Client: Which surface does this nanobody cover on its target, a Tat pathway signal sequence domain protein from Prevotellaceae?

Target: MKRVLTMLTAAMLLAVAPLSAQNKKTETKESFGKKVSKFWKKTKKEMEDAGHELGDAIGFEDRIAREDDLVKVDGTYYMPIYKVNLYKGADADEYCEASRKKFGARYPNADIQSVVIPQADWISKTVKQNDKIKGYQQTLYCYVLARDGNDGYIYAKFVYARYKDVGGTYNPVSGMWGTWERTDVIPNATYTKLLNK

Starting nanobody: QVQLQESGGGLVQPGGSLRLSCAASGRTDNIDYMSWFRQAPGKEREFVATASWIFDSTFYADSVQGRFTVSRDNAKNTVYLQMNSLKPEDTAVYYCAIDWDDGSGRSYIYWGQGTQVTVSS

Co-folded model of the target and the binder:
């Protein structure tokens, strides 16, 4: 089917990255979030039935939804089309320009339609080692959507990560500064369906 | 909790190869990603590679693309890093890392203990 072509095209773009993986295993954003939420609720019930204490899942679905939610369209998985810049940090233009520059170097003829950071703040996670808090990692994602002639869209996800040890200061994680994490090639008909989701 | 154990490090000459392993044990039913990072003395933490179970995908830092390969064994909850064409600048402690939820709505990144890789004549 031509939807599997999206997988092959993503795999060609992934000739700088791993082949074919994005098209095989993942549910839509809502379905994936619900699937993970159902798993957590089932696990929580099983632990409660066995006398285990399980923490409240408040915020669980929102966190998972923001990390790797995908939308299934005609058997192929795509990133949600993020439309709103939420990040208001003074460094926002730096990340957007770095992402735009990397994208334009790879696809000089694609017409960039948007560059979006769809998170209000850095996503923070505690880093542990030997069951002790070692430090904190923060992640920010930038999405570039571009028109690819009359055929469709190229949609890229860039990552920016920074890390600090406890008591330290944040520094970029080398290899995760403007790194191109994922590309979707989106046919016109698929794009229309993604917008209506 | 999840426990991570790296193995396979050692001393190798430039151009040589090593295969690292990272085994996850304990509560492993929610592992969606396993990653490799490295840190050389006096340098910042560096991302190396990621394997995703959810997306059946791998992703590499530019500095290792084409030389390193991540693979996985889902039955053993184990990720491998095949390192070929090793260079002195690959010398570092290599850490396995996962993104893990504790069931209370909190999410953590766990690093393993690390395994030393030394590339030297």
């Amino acid at each position: 089917m031509k939807r599997v072509l999206t997988m092959l095209t993503a795999a060609m773009l992934l000739a700088v990255a791993p082949l074919s993986a994005q098209n095989k295993k993942t549910e839509t954003k809502e379905s994936f979030g619900k699937k993970v939420s159902k798993f957590w609720k089932k696990t929580k019930k099983e632990m409660e039935d066995a006398g285990h204490e399980l923490g409240d899942a408040i915020g669980f679905e929102d966190r998972i939804a923001r990390e790797d939610d995908l939308v299934k369209v005609d058997g192929t998985y795509y990133m949600p089309i993020y439309k709103v810049n939420l990040y208001k940090g003074a460094d926002a233009d730096e990340y957007c320009e770095a992402s735009r520059k990397k994208f334009g170097a790879r696809y000089p003829n694609a017409d960039i339609q948007s560059v979006v950071i769809p998170q209000a703040d850095w996503i923070s996670k505690t880093v542990k080692q030997n069951d002790k808090i070692k430090g904190y990692q923060q992640t920010l994602y930038c999405y570039v959507l571009a028109r690819d002639g009359n055929d469709g869209y190229i949609y890229a996800k860039f990552v920016y990560a920074r890390y600090k040890d406890v008591g330290g200061t944040y520094n970029p994680v080398s290899g995760m500064w403007g790194t191109w994490e994922r590309t979707d090639v989106i046919p016109n008909a698929t794009y229309t369906k993604l917008l209506n989701k | 909790q999840v426990q991570l154990q790296e193995s396979g490090g050692g001393l190798v000459q430039p151009g040589g190869s090593l295969r690292l392993s990272c085994a996850a044990s304990g509560r492993t039913d929610n592992i969606d990603y396993m990653s490799w990072f490295r840190q050389a003395p006096g340098k910042e933490r560096e991302f190396v590679a990621t394997a995703s179970w959810i997306f059946d995908s791998t992703f590499y830092a530019d500095s290792v693309q084409g030389r390193f390969t991540v693979s996985r064994d889902n039955a053993k909850n184990t990720v491998y890093l095949q390192m070929n064409s090793l260079k002195p600048e690959d010398t570092a402690v290599y850490y396995c890392a996962i993104d893990w939820d504790d069931g209370s709505g909190r999410s953590y990144i766990y690093w393993g203990q690390g395994t030393q890789v030394t590339v030297s004549s």

Consultant: Mainly strands and adjoining loops. CDR3 pairs backbone to backbone with the target's Lys125–Gln129 strand, while the framework and CDR2 cover its Ser174–Glu181 stretch. Every structure and binding outcome here is computed, not measured. Numbering is sequential along each chain, not an antibody scheme.

Client: What about arginine in place of the binder's Trp53, with aspartate in place of both Trp100 and Gly105?

Consultant: A predicted gain, making this mutant the incumbent, the design that later changes build on. Neither tryptophan has a steady partner, Gly105 only grazes target Arg63, and no replacement makes lasting contact. The pose shifts, but the contacts don't explain the gain.

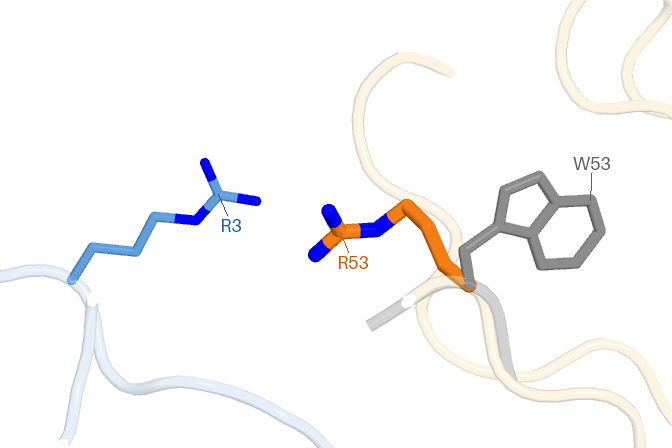
Arginine (orange, new) in place of Trp53 (gray, old), with target Arg3 (blue). Throughout, dashed lines are the polar contacts of just the one model drawn; the text counts only contacts that most of the models share.

Client: Glycine in place of Tyr108, and methionine in place of Ile109 and Tyr110?

Consultant: This scores far below the incumbent. The original trio lies along target Lys125–Lys128, with Ile109 supplying backbone hydrogen bonds, and the mutant has no reliable pose. Glycine may strip away packing and loosen that strand pairing.

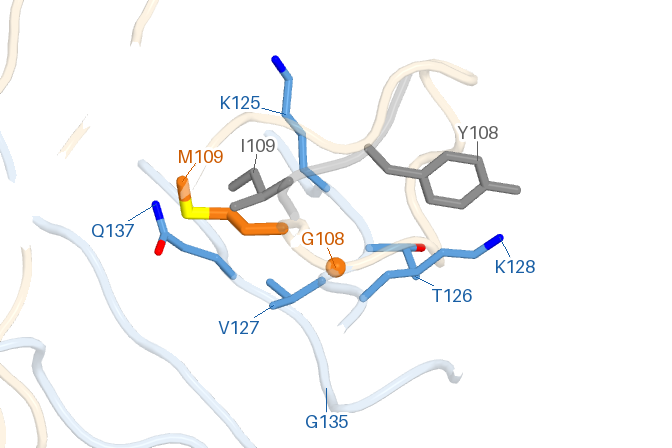
Methionine and glycine in place of Ile109 and Tyr108, with target Lys125–Lys128.

Client: Valine in place of Ser57, phenylalanine in place of Thr58, glutamate in place of Ile109?

Consultant: A large predicted loss, with no dependable placement. Ser57 and Thr58 offer little contact, whereas Ile109 rests against target Lys125, Val127 and Gln137. A charge beside that valine is plausibly costly.

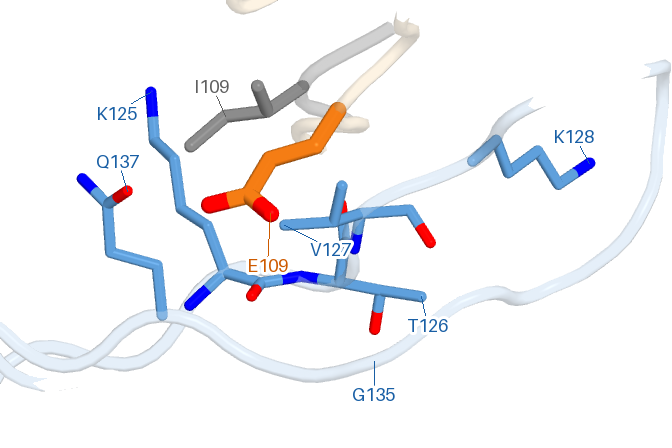
Glutamate in place of Ile109, with target Lys125–Lys128 and Gln137.

Client: Arginine in place of Ser52?

Consultant: That is expected to enhance affinity, and it is carried forward. This CDR2 serine has no steady partner, but the longer arginine forms a salt bridge with target Glu181, apparently outweighing repulsion from nearby target Lys157. The pose shifts, and binder Ala61 meets target Gly175.

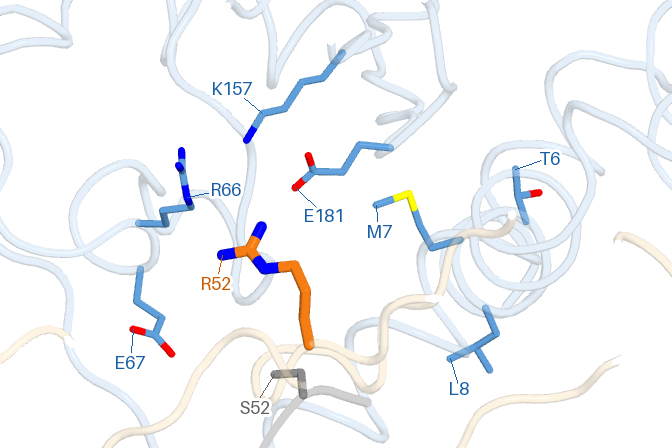
Arginine in place of Ser52, with target Glu67, Lys157 and Glu181.

Client: Glutamine in place of Arg52, arginine in place of Ser57, leucine in place of Ile109?

Consultant: The mutant is predicted to bind far worse, in a different pose. The bridge to target Glu181 disappears, and Arg57 approaches the like-charged target Arg182. Leucine keeps the backbone bonds but packs only against target Val127. Each could contribute.

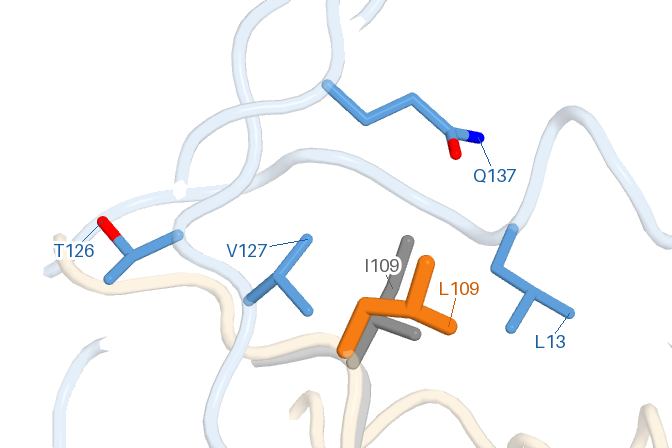
Leucine in place of Ile109, with target Thr126, Val127 and Gln137.

Client: Tyrosine in place of Phe55, arginine in place of Phe59, serine in place of Ile109?

Consultant: These are predicted to impair binding severely, leaving no credible pose. Phe55 lies against target Glu46, Leu70 and Tyr77, and Phe59 against target Met176, Thr179 and Glu181. More polar side chains probably weaken packing in both CDR2 and CDR3.

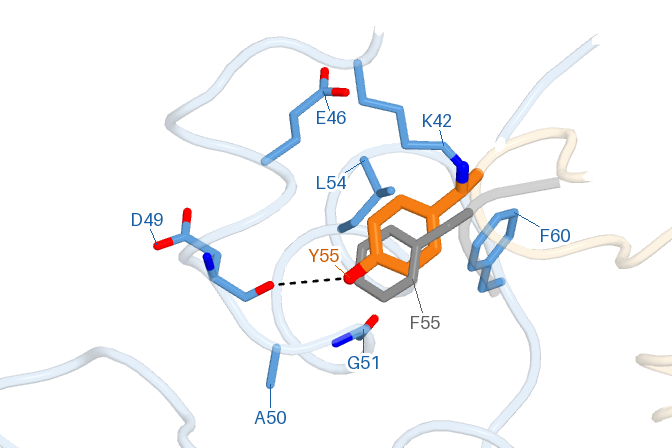
Tyrosine in place of Phe55, with target Lys42, Glu46 and Leu54.

Client: Tryptophan in place of Tyr33, glycine in place of Arg52, aspartate in place of Tyr108?

Consultant: It scores far below the incumbent, and its placement is uncertain. Tyr33 in CDR1 only brushes target Glu181, so losing Arg52's salt bridge and Tyr108's packing seems the likelier cause.

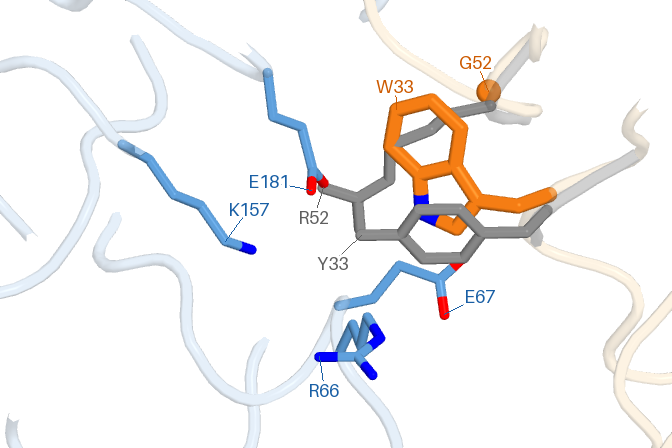
Tryptophan and glycine in place of Tyr33 and Arg52, with target Lys157 and Glu181.

Client: Glutamine in place of Tyr33, alanine in place of Phe59, tyrosine in place of Ile109?

Consultant: Expected affinity falls steeply, and the binder sits differently. Tyr109 preserves isoleucine's contacts, and Gln33 has no steady partner. Ala59 leaves the target's Met176 patch for its N-terminal segment, which points to the missing ring.

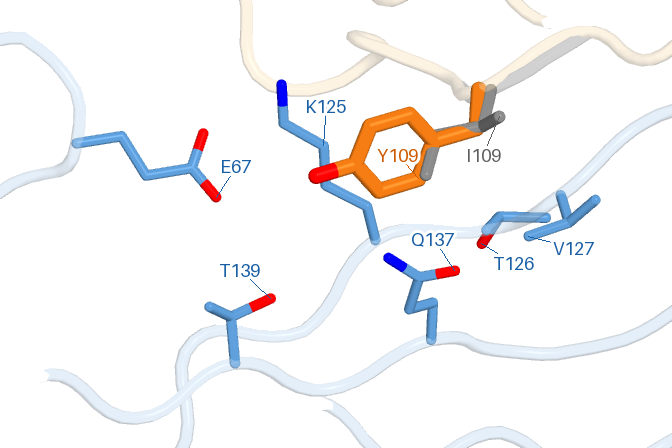
Tyrosine in place of Ile109, with target Lys125, Val127 and Gln137.

Client: Tryptophan in place of Ser107?

Consultant: This change alone brings a large predicted loss. Serine just grazes target Lys125, and with tryptophan no trustworthy pose emerges. There is probably too little room where CDR3 meets the target strand.

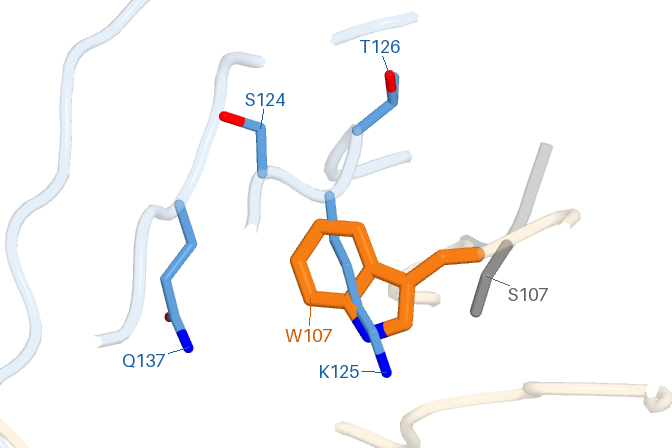
Tryptophan in place of Ser107, with target Ser124–Thr126.

Client: Lysine in place of Arg53, glycine in place of Asp56, glutamate in place of Tyr108?

Consultant: Predicted binding is far worse, with the pose unresolved. Neither CDR2 residue has steady contacts to lose, so suspicion falls on Tyr108, whose broad ring probably covers target Thr126 and Lys128 better than glutamate can.

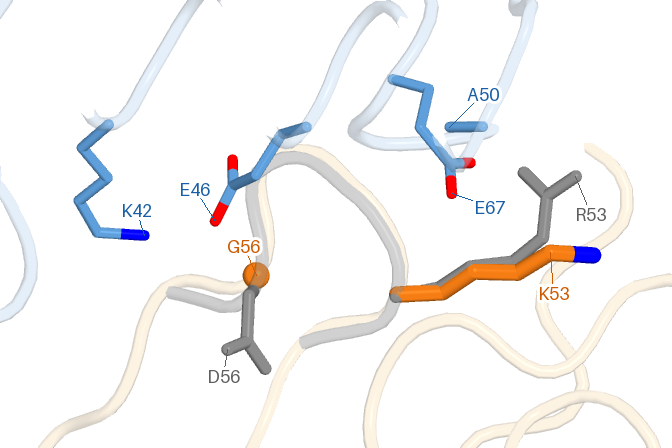
Lysine and glycine in place of Arg53 and Asp56, with target Glu46 and Glu67.

Client: Histidine in place of Phe59?

Consultant: That is expected to reduce affinity greatly. Of phenylalanine's target partners, Met176, Thr179 and Glu181, histidine keeps only Thr179. The pose shifts, and binder Arg52 trades target Glu181 for Asp68. A smaller, more polar ring seems unable to hold this patch.

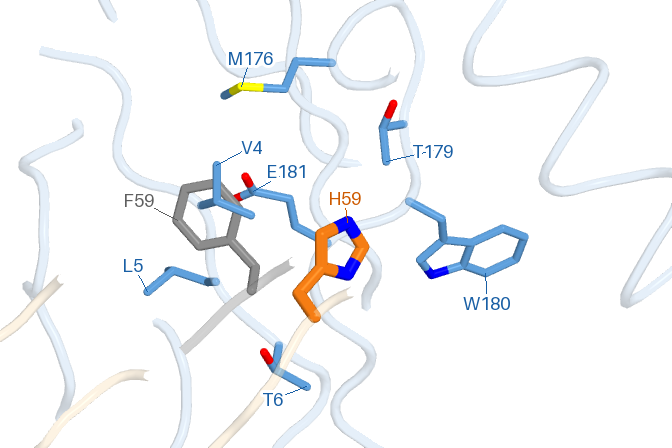
Histidine in place of Phe59, with target Met176 and Thr179–Glu181.

Client: Asparagine in place of Arg53, glutamine in place of Phe55, alanine in place of Ser107?

Consultant: This scores above the incumbent and replaces it. In a shifted pose, Gln55 gives up some packing but retains target Tyr77 and hydrogen-bonds to target Arg182. Ala107 settles against target Lys125 and adds a backbone bond to Thr126, extending the strand pairing. Position 53 still has no steady partner. Either new bond could help, but neither is isolated.

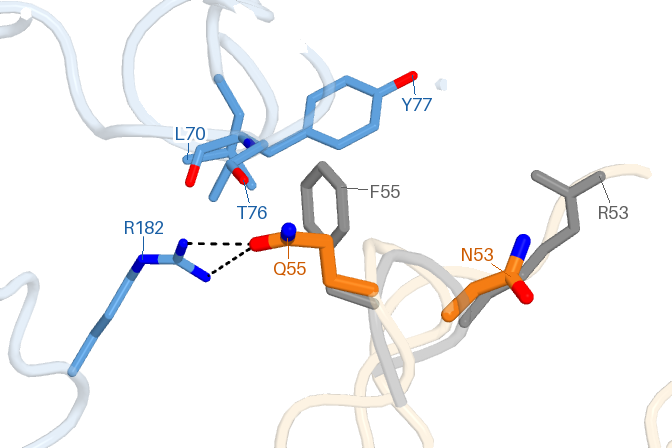
Glutamine and asparagine in place of Phe55 and Arg53, with target Tyr77 and Arg182.

Client: Glutamate in place of Asp32, tryptophan in place of Phe59, phenylalanine in place of Tyr110?

Consultant: A predicted loss. Asp32 only skims target Glu67, whereas Glu32 presses its negative charge against target Asp68. Trp59 loses target Met176, while Phe110 keeps target Lys128, so the first two changes look more suspect.

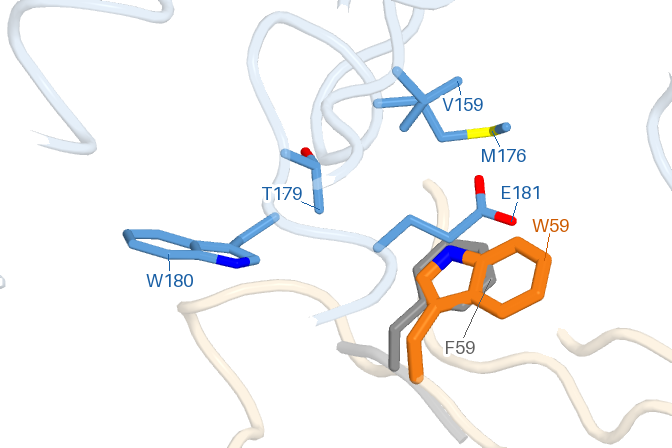
Tryptophan in place of Phe59, with target Met176 and Glu181.

Client: Arginine in place of Ser57, asparagine in place of Asp105, methionine in place of Ile109?

Consultant: It scores about level, so the incumbent stays. Arg57 bridges to target Asp184 but lies against target Arg182, effects that may cancel. Asn105 makes only glancing contact. Methionine loses target Lys125 yet preserves the other packing and backbone bonds.

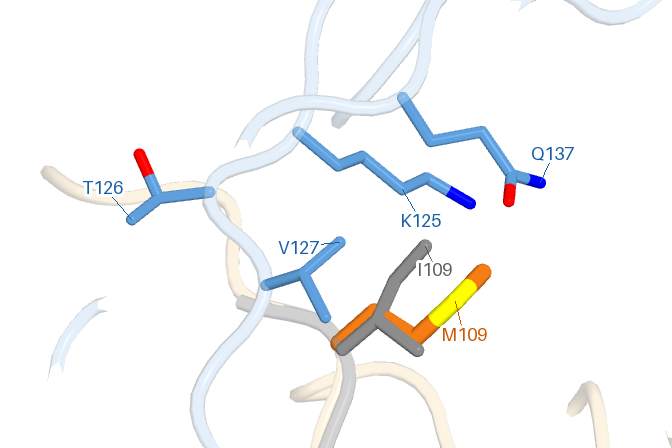
Methionine in place of Ile109, with target Lys125–Val127 and Gln137.

Client: Glutamate in place of Asp101, proline in place of Ser104, and again methionine in place of Ile109?

Consultant: Predicted binding is essentially unchanged, and nothing is kept. Glu101 exchanges target Met1 for Ala65 and a salt bridge to Lys125, while Pro104 finds no steady partner. Binder positions 107 and 109 stop packing against that lysine, perhaps offsetting the bridge.

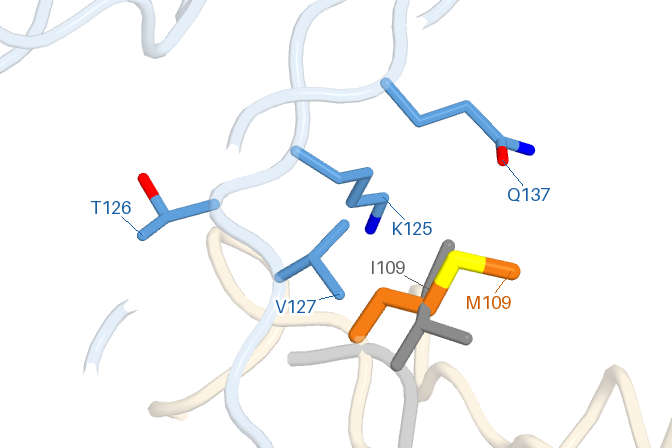
Methionine in place of Ile109, with target Lys125–Val127 and Gln137.

Client: Phenylalanine in place of Tyr110, by itself?

Consultant: It roughly ties with the incumbent, which stands. Both rings lean on target Lys128, suggesting that the hydroxyl is dispensable.

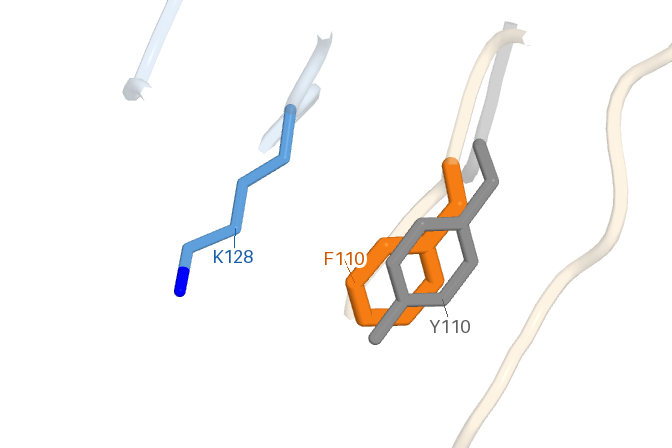
Phenylalanine in place of Tyr110, with target Lys128.

Client: Phenylalanine in place of Tyr108, methionine in place of Ile109, tryptophan in place of Tyr110?

Consultant: Together they are predicted to impair binding sharply. The originals line target Lys125–Lys128, but the mutant cannot be placed reliably. Since Met109 is tolerated in other mutants, the lost hydroxyl at 108 or added bulk at 110 may be responsible.

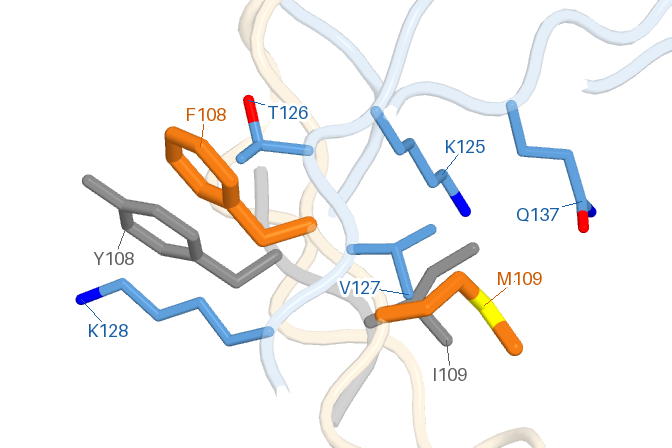
Methionine and phenylalanine in place of Ile109 and Tyr108, with target Lys125–Lys128.

Client: Isoleucine in place of both Gln55 and Phe59, and alanine in place of Asp99?

Consultant: A large predicted loss, without a convincing pose. The changes remove the side chains that hydrogen-bond to target Arg182, cover its Met176 and form a salt bridge with its Lys125. Their separate costs are unknown.

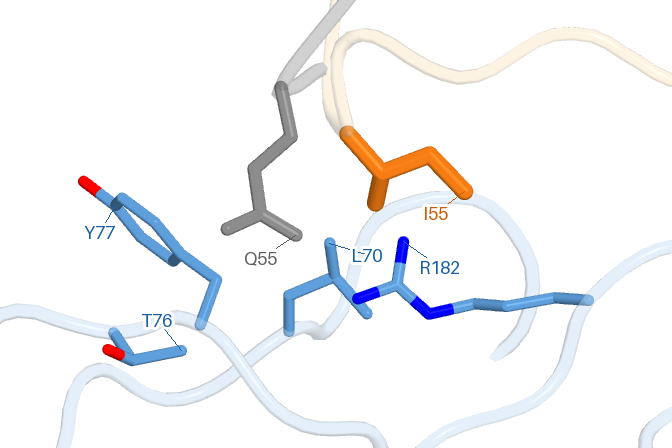
Isoleucine in place of Gln55, with target Leu70, Tyr77 and Arg182.

Client: Which design comes out best overall?

Consultant: The incumbent carrying Arg52, Asn53, Gln55, Asp100, Asp105 and Ala107. It is predicted to bind far better than the starting nanobody, with a confidently modelled interface.

Final sequence: QVQLQESGGGLVQPGGSLRLSCAASGRTDNIDYMSWFRQAPGKEREFVATARNIQDSTFYADSVQGRFTVSRDNAKNTVYLQMNSLKPEDTAVYYCAIDDDDGSDRAYIYWGQGTQVTVSS

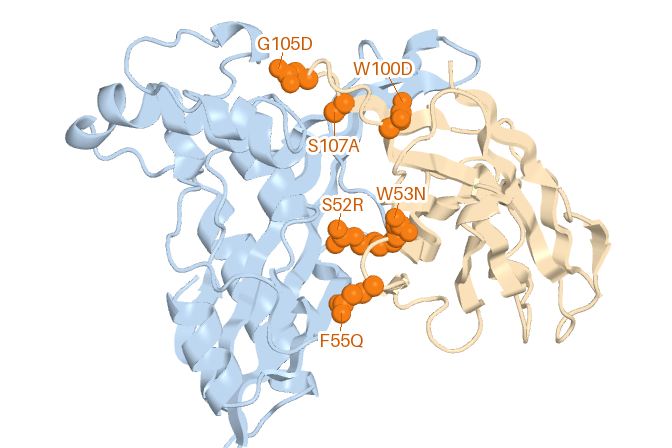
The final complex, with the target pale blue, the binder pale orange and changed side chains as orange spheres.

Client: So what does this target want from a binder?

Consultant: The predictions favor backbone pairing between binder residues 107–111 and the target strand around Thr126 and Lys128. That means a small residue at 107, tyrosine at 108, isoleucine or methionine at 109, and tyrosine or phenylalanine at 110, although 108 and 109 are only ever changed alongside other positions.

In CDR2, they favor phenylalanine at 59 over target Met176, arginine at 52 reaching target Glu181, and possibly glutamine at 55 for target Arg182. They disfavor bulk at 107 and histidine at 59. Less certainly, they also argue against other replacements for Phe59, acidic residues at 108 or 109, and a negative charge beside target Asp68.